The target is PurS, a subunit of phosphoribosylformylglycinamidine synthase from Thermotoga maritima. The site spans one face of a helix, two β-strands and nearby loops, and the binder is a 122-residue nanobody.

Target sequence: MPLFKFAIDVQYRSNVRDPRGETIERVLREEKGLPVKKLRLGKSIHLEVEAENKEKAYEIVKKACEELLVNPVVEEYEVREL

Starting nanobody: QVQLVESGGGMVQPGGSLRLSCAASGFTVIFGRMSWVRRAPGKGPEWVSTIQGGGGYIYYADSVKGRFTISRDNAKNTLYLQMNSLKPEDTALYYCARPILGGDDIDLFTHWGQGTQVTVSS

Co-folded model of the target and the binder:
């Protein structure tokens, strides 16, 4: 059965506060003197999927994101085929 | 290279319907965030609708809620905008565009099409 490689990029939705990113931005600006703005953290997940075809592989990735990898209340994601 | 090509514009009477399409090519992104933006004569860009990437949320400007429906067909890499109950104020050049993940700022949209003209008049 073929293997498909993906990268999943996960980010807070634009209207959701990112306290960790806000803290890092403040430290960079106030303690390091770097003019950084709008810093937001995300995560990037790499995985391989065993599936009959690409369309089935997309379904598996979507399910993994919705069931575990992504908090749908506060996050959104994009998938890149590798 | 990344390209966005809009189609489906035209002239229609008030109350009519049109369906816009945006063919996307050169992307490696699946379930990417996509938006429709319009520009009326003599005005700046106005955000119309966004379909988020994974996570499934869809947003509309208040001026089009209930009349417009955004959708996409990932197998065809095509974004759609179904426009019903059209009004003269919907007359504009309609663009499809790609926001950054997690961003709604038009200044941060990474790719734009050339636009398709919609004209609503008697």
């Amino acid at each position: 059965m073929p293997l498909f490689k993906f990268a999943i990029d996960v980010q807070y939705r634009s209207n959701v506060r990112d306290p960790r990113g806000e803290t890092i931005e403040r430290v960079l600006r106030e303690e390091k003197g770097l003019p950084v703005k709008k810093l937001r953290l995300g995560k990037s997940i790499h995985l391989e999927v065993e599936a009959e075809n690409k369309e089935k592989a997309y379904e598996i990735v979507k399910k993994a994101c919705e069931e575990l990898l992504v908090n749908p209340v506060v996050e959104e994601y994009e998938v890149r085929e590798l | 290279q990344v390209q966005l090509v809009e189609s489906g514009g035209g002239m229609v009477q008030p109350g009519g319907s049109l369906r816009l399409s945006c063919a996307a090519s050169g992307f490696t992104v699946i379930f990417g965030r996509m938006s429709w933006v319009r520009r009326a004569p003599g005005k700046g860009p106005e955000w119309v609708s966004t379909i988020q990437g994974g996570g499934g949320y869809i947003y509309y400007a208040d001026s089009v809620k209930g009349r417009f429906t955004i959708s996409r067909d990932n197998a065809k890499n095509t974004l759609y905008l179904q426009m019903n109950s059209l009004k003269p104020e919907d007359t504009a050049l309609y663009y499809c565009a790609r926001p950054i993940l997690g961003g709604d700022d038009i200044d941060l949209f990474t790719h734009w099409g050339q636009g398709t003209q919609v004209t609503v008049s008697s």

All structures and binding effects described here are computed; none is measured. Numbering runs sequentially along each chain, without an antibody scheme. Each step makes one or two swaps in the incumbent, the best design so far.

## Step 1: Arg33→Lys

With Arg33→Lys in CDR1, the binder is predicted to outperform the starting design. The start has no reliably modelled pose, whereas Lys33 rests against the target's Glu76 and forms a salt bridge with it. Both side chains are positive, so lysine's smaller tip plausibly fits better. The swap is kept.

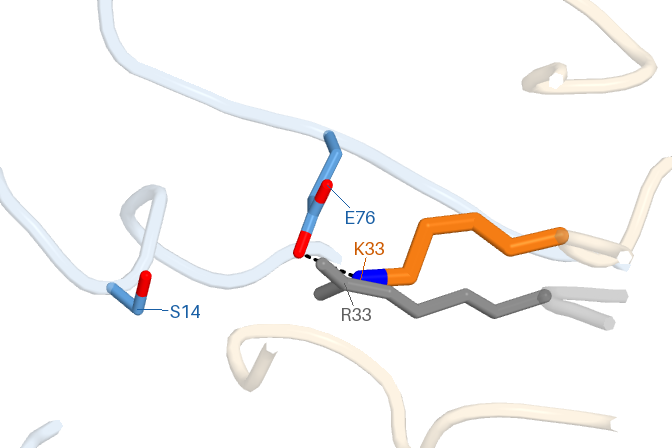
Arg33→Lys beside target Ser14 and Glu76, with the old side chain gray, the new one orange and target residues blue. Only one of the repeated predictions is pictured each time, with dashes for its possible hydrogen bonds; the discussion ignores those that don't recur across predictions.

## Step 2: Tyr57→Arg

For Tyr57→Arg in CDR2, predicted binding is flat. Tyrosine lies against the target's Pro72, while arginine hydrogen-bonds to the backbone of target Pro72 and Val73 and presses against target Arg13. Repulsion between the arginines may offset the new bonds. Tyr57 stays.

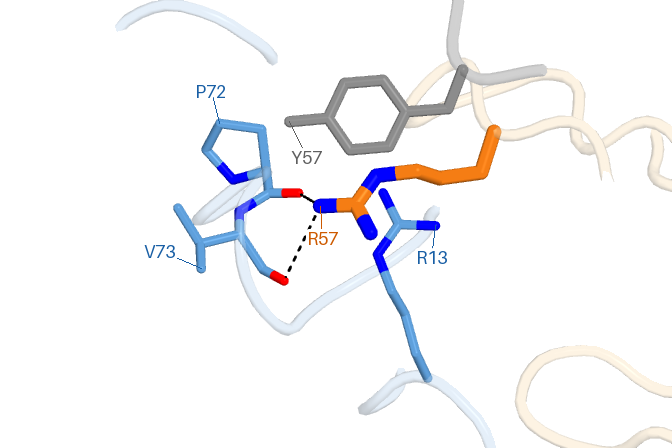
Tyr57→Arg with target Arg13, Pro72 and Val73.

## Step 3: Thr28→Lys and Lys33→Arg

Together, Thr28→Lys and Lys33→Arg in CDR1 are expected to make a far weaker binder than the incumbent. No dependable pose remains to interpret. Undoing the first swap is the likely cause, although Lys28 may contribute. Both are discarded.

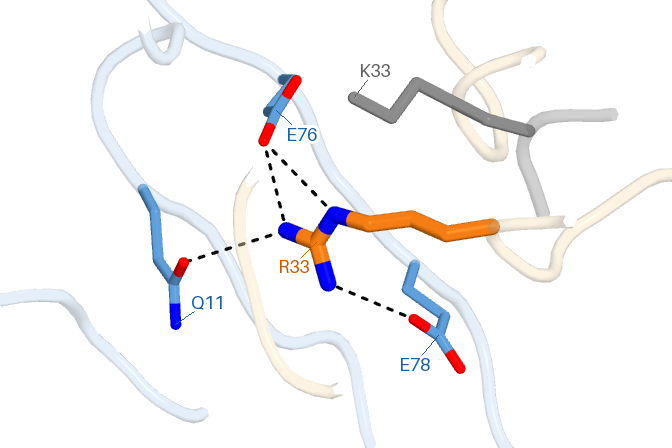
Lys33→Arg with target Gln11, Glu76 and Glu78.

## Step 4: Thr28→Asn

With Thr28→Asn, binding is expected to stay level. Threonine only grazes target residues Val79 to Glu81, and asparagine makes a backbone-to-backbone hydrogen bond with that glutamate. Such a bond needs no particular side chain, which may explain the tie. The incumbent stands.

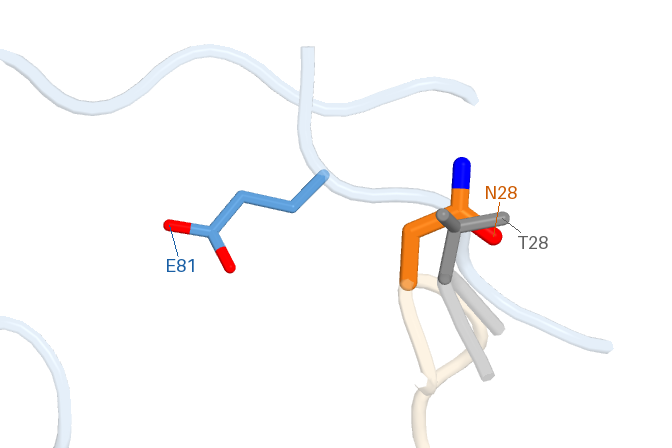
Thr28→Asn with target Glu81.

## Step 5: Gly53→Ala

When Gly53→Ala enters CDR2, predicted affinity rises. Glycine has no lasting contact, whereas alanine's methyl group meets the target's Tyr77. The binder's Phe31 leaves that ring and gains a backbone hydrogen bond with target Val79, as binder Thr28 does with target Glu81. The methyl may fill a small gap and help CDR1 settle along the strand. Ala53 is carried forward.

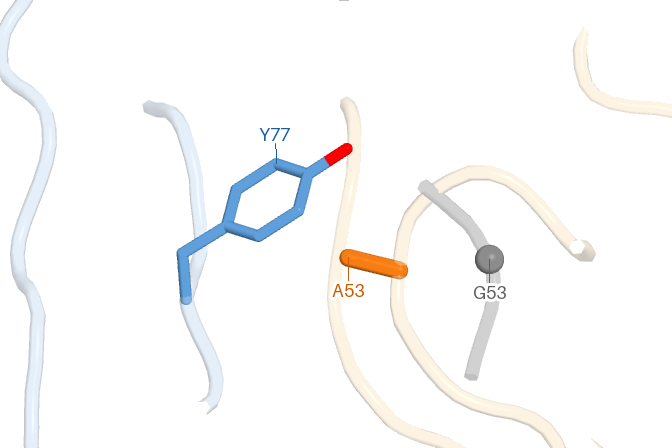
Gly53→Ala with target Tyr77.

## Step 6: Thr28→Asn

On the Ala53 background, the Thr28→Asn variant is predicted to bind about as strongly as the incumbent. Position 28 trades its backbone bond with target Glu81 for packing against target Tyr58, and the binder's Val29 and Ile30 lose packing of their own. The exchange appears even, and Thr28 remains.

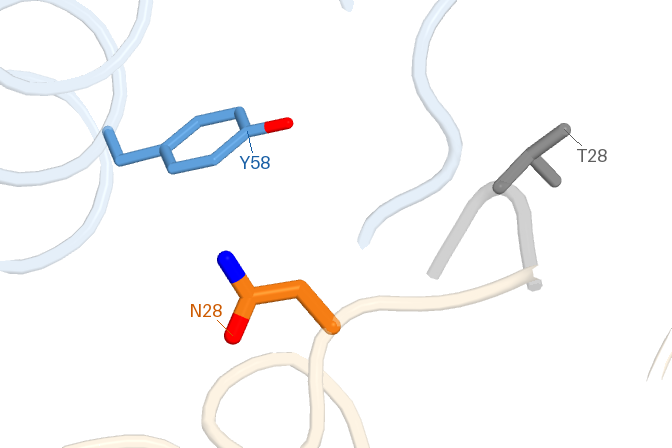
Thr28→Asn with target Tyr58, the old binder superimposed on the new pose.

## Step 7: Val29→Leu

Val29→Leu in CDR1 matches the incumbent in predicted binding. Valine sits against the target's Glu78 and Arg80, but the longer leucine finds no stable partner. The binder's neighbouring Ile30 gains contacts with target Tyr58 and Lys62, perhaps in compensation. The swap is not kept.

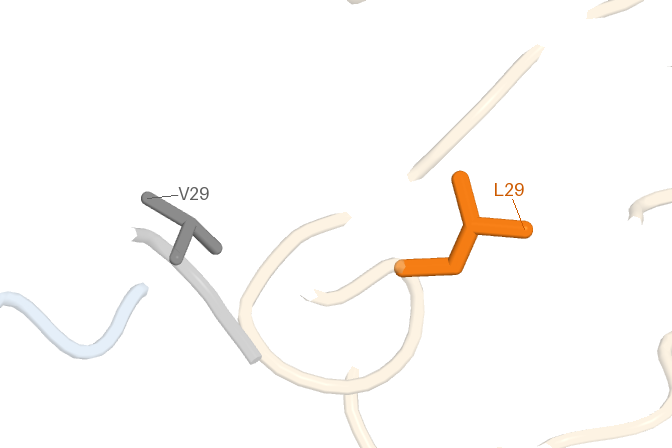
Val29→Leu, the old binder superimposed on the new pose, with no target residue near enough to draw.

## Step 8: Phe31→Trp

The prediction for Phe31→Trp in CDR1 is essentially unchanged binding. Phenylalanine nestles among the target's Tyr58, Lys62 and Val79. Tryptophan gives up Lys62, reaches target Phe6, Lys54 and Glu81, and preserves the backbone bond to Val79. The binder's Thr28 and Val29 lose contacts, however, so the larger ring may cost as much as it adds. Phe31 stays.

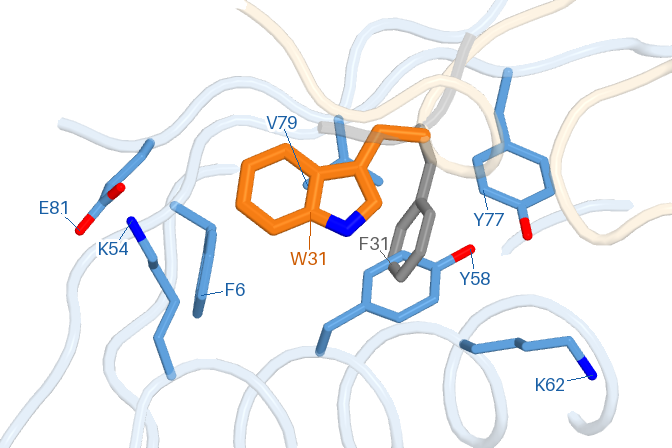
Phe31→Trp among target residues including Phe6, Tyr58, Lys62 and Val79.

## Step 9: Gly55→Ser and Tyr57→Arg

Gly55→Ser and Tyr57→Arg, both in CDR2, make modelled binding slightly stronger. Where glycine has no steady partner, serine hydrogen-bonds to the target's Lys62 and, through its backbone, to target Glu66. Position 57 leaves target Pro72 and brings a like charge near target Arg13. Arginine alone is neutral in step 2, which points to serine, though the background differs. Both swaps are kept.

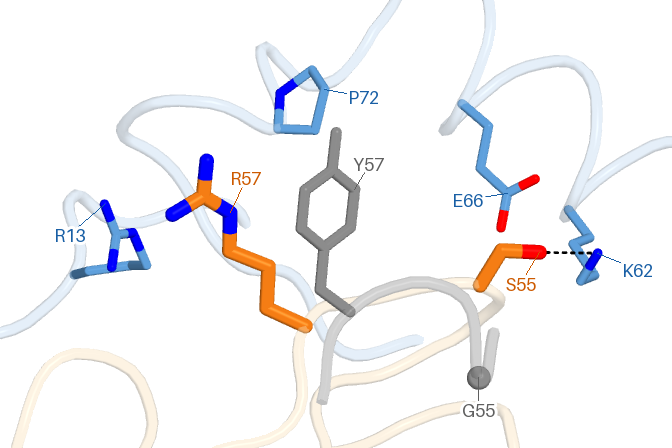
Gly55→Ser and Tyr57→Arg with target Arg13, Lys62, Glu66 and Pro72.

## Step 10: Ile30→Glu and Gly32→Ser

With Ile30→Glu and Gly32→Ser in CDR1, binding is expected to increase greatly. Isoleucine merely brushes the target's Lys62, whereas glutamate forms a salt bridge with it. Position 32 skims target Glu78 before and after, and the binder's Lys33 gains a backbone hydrogen bond to that residue. The charge pair is the most plausible cause, but neither swap is tested alone. Both pass into the incumbent.

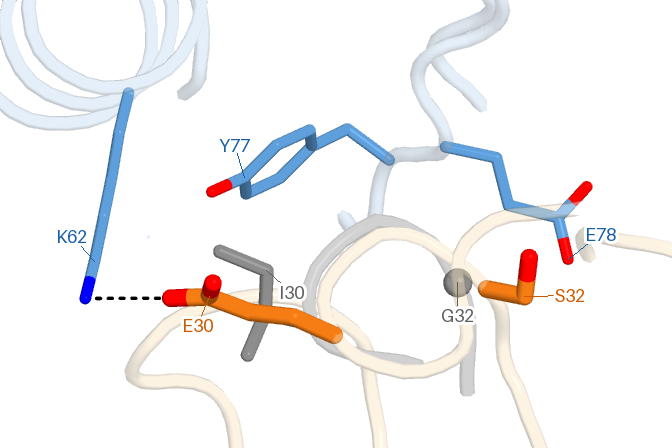
Ile30→Glu and Gly32→Ser with target Lys62, Tyr77 and Glu78.

## Step 11: Thr28→Asn

When Thr28→Asn is placed in this incumbent, predicted affinity rises slightly. A glancing contact with the target's Tyr58 becomes firmer packing, and the binder's Phe31 gains contact with target Tyr77. Unlike in step 6, no contacts are surrendered, which may be why the swap now helps. Asn28 is retained.

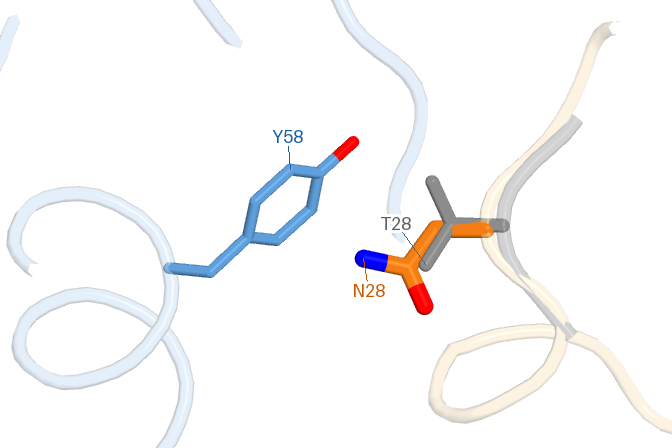
Thr28→Asn with target Tyr58.

## Step 12: Arg57→Asn

The Arg57→Asn variant is predicted to bind about as strongly as the incumbent. Asparagine removes the like charge beside the target's Arg13, but also the packing there, and the binder's Tyr59 loses its hydrogen bond to the same residue. Relief and loss seem to cancel, and Arg57 stays.

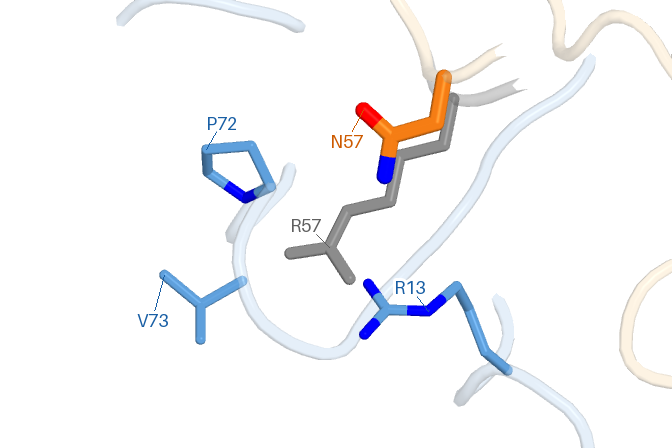
Arg57→Asn with target Arg13, Pro72 and Val73.

## Step 13: Gly56→Ser and Arg57→Tyr

The CDR2 pair Gly56→Ser and Arg57→Tyr is predicted to underperform the incumbent. Tyrosine lies against the target's Arg13 without repulsion, and neither residue at position 56 holds a target contact. The binder's Ser55, however, loses its backbone bond to target Glu66. Since tyrosine and arginine tie in step 2, the loop may need glycine's flexibility at position 56, though this is not tested separately. Neither swap is kept.

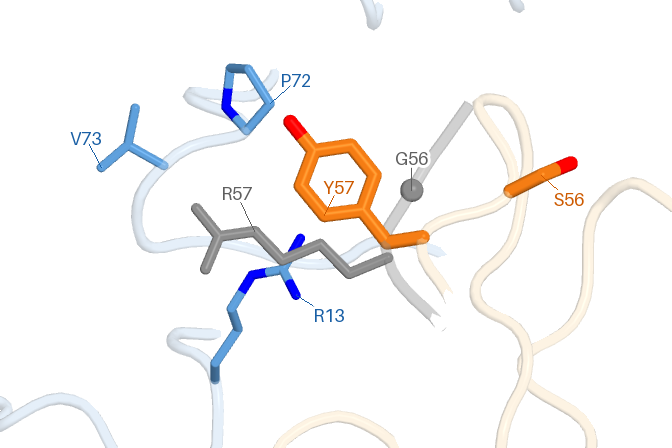
Gly56→Ser and Arg57→Tyr with target Arg13, Pro72 and Val73.

## Step 14: Ser32→Lys

For Ser32→Lys, computed binding is flat. Serine hardly reaches the target's Glu78, while lysine lies along it and hydrogen-bonds to the backbone of target Val79. The contacts do not explain why this brings no gain. Ser32 remains.

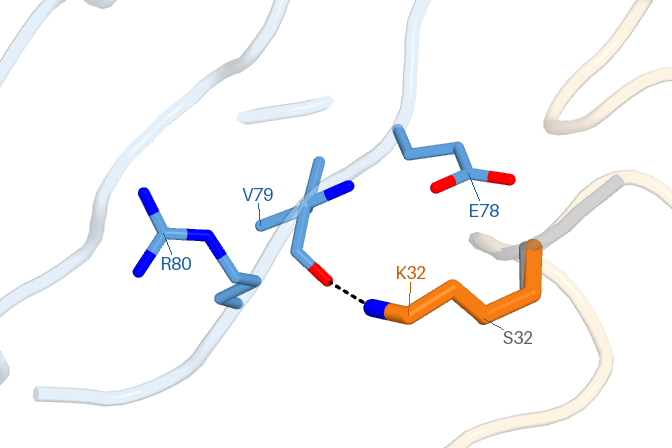
Ser32→Lys with target Glu78, Val79 and Arg80.

## Step 15: Gly102→Ser

Gly102→Ser in CDR3 is predicted to leave the binder far weaker. Glycine's backbone hydrogen-bonds to the target's Glu76, whereas serine engages target Arg40 instead. New salt bridges form elsewhere, but the binder's Phe31, Ser55 and Tyr59 all lose contacts. A side chain here may displace CDR3 and unsettle the other loops. The swap is discarded.

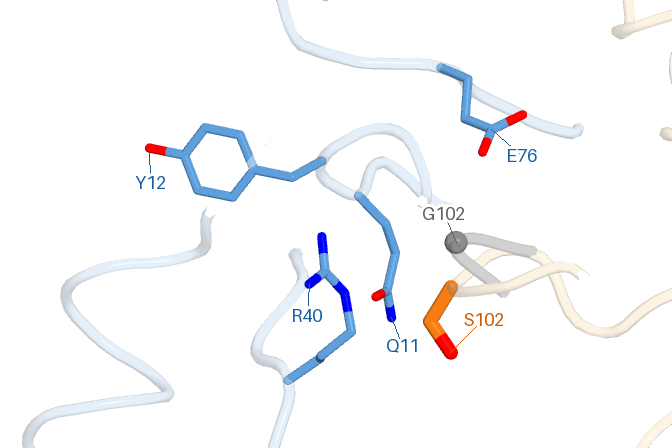
Gly102→Ser with target Gln11, Tyr12, Arg40 and Glu76.

## The resulting interface

The best design overall is that of step 11, predicted to bind far better than the start. It carries Thr28→Asn, Ile30→Glu, Gly32→Ser, Arg33→Lys, Gly53→Ala, Gly55→Ser and Tyr57→Arg.

Final nanobody: QVQLVESGGGMVQPGGSLRLSCAASGFNVEFSKMSWVRRAPGKGPEWVSTIQAGSGRIYYADSVKGRFTISRDNAKNTLYLQMNSLKPEDTALYYCARPILGGDDIDLFTHWGQGTQVTVSS

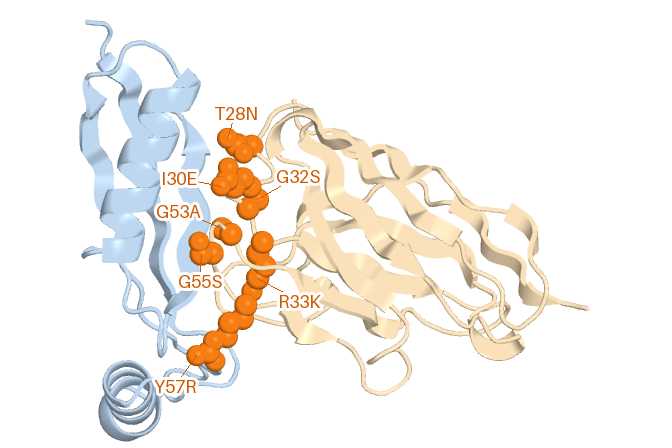
The final complex, with the target pale blue, the binder pale orange and side chains that differ from the start as orange spheres.

The predictions favor a CDR1 with complementary charges around an aromatic ring: glutamate at 30 for the target's Lys62, lysine at 33 for its Glu76, and phenylalanine or tryptophan at 31 against its Tyr58 and Val79. Asparagine at 28 adds a little, depending on its surroundings. In CDR2 they favor small residues, with alanine at 53 and serine at 55, the latter bonding to target Glu66. The binder's Gln52 and Gly102 also engage target Glu76, and its Leu101, never varied, lies across both target strands.

Extra bulk at binder positions 29, 31 and 32 brings no predicted benefit, and position 57 tolerates quite different side chains. The predictions argue against arginine at 33 and against replacing glycine with serine at 102 or, less certainly, at 56.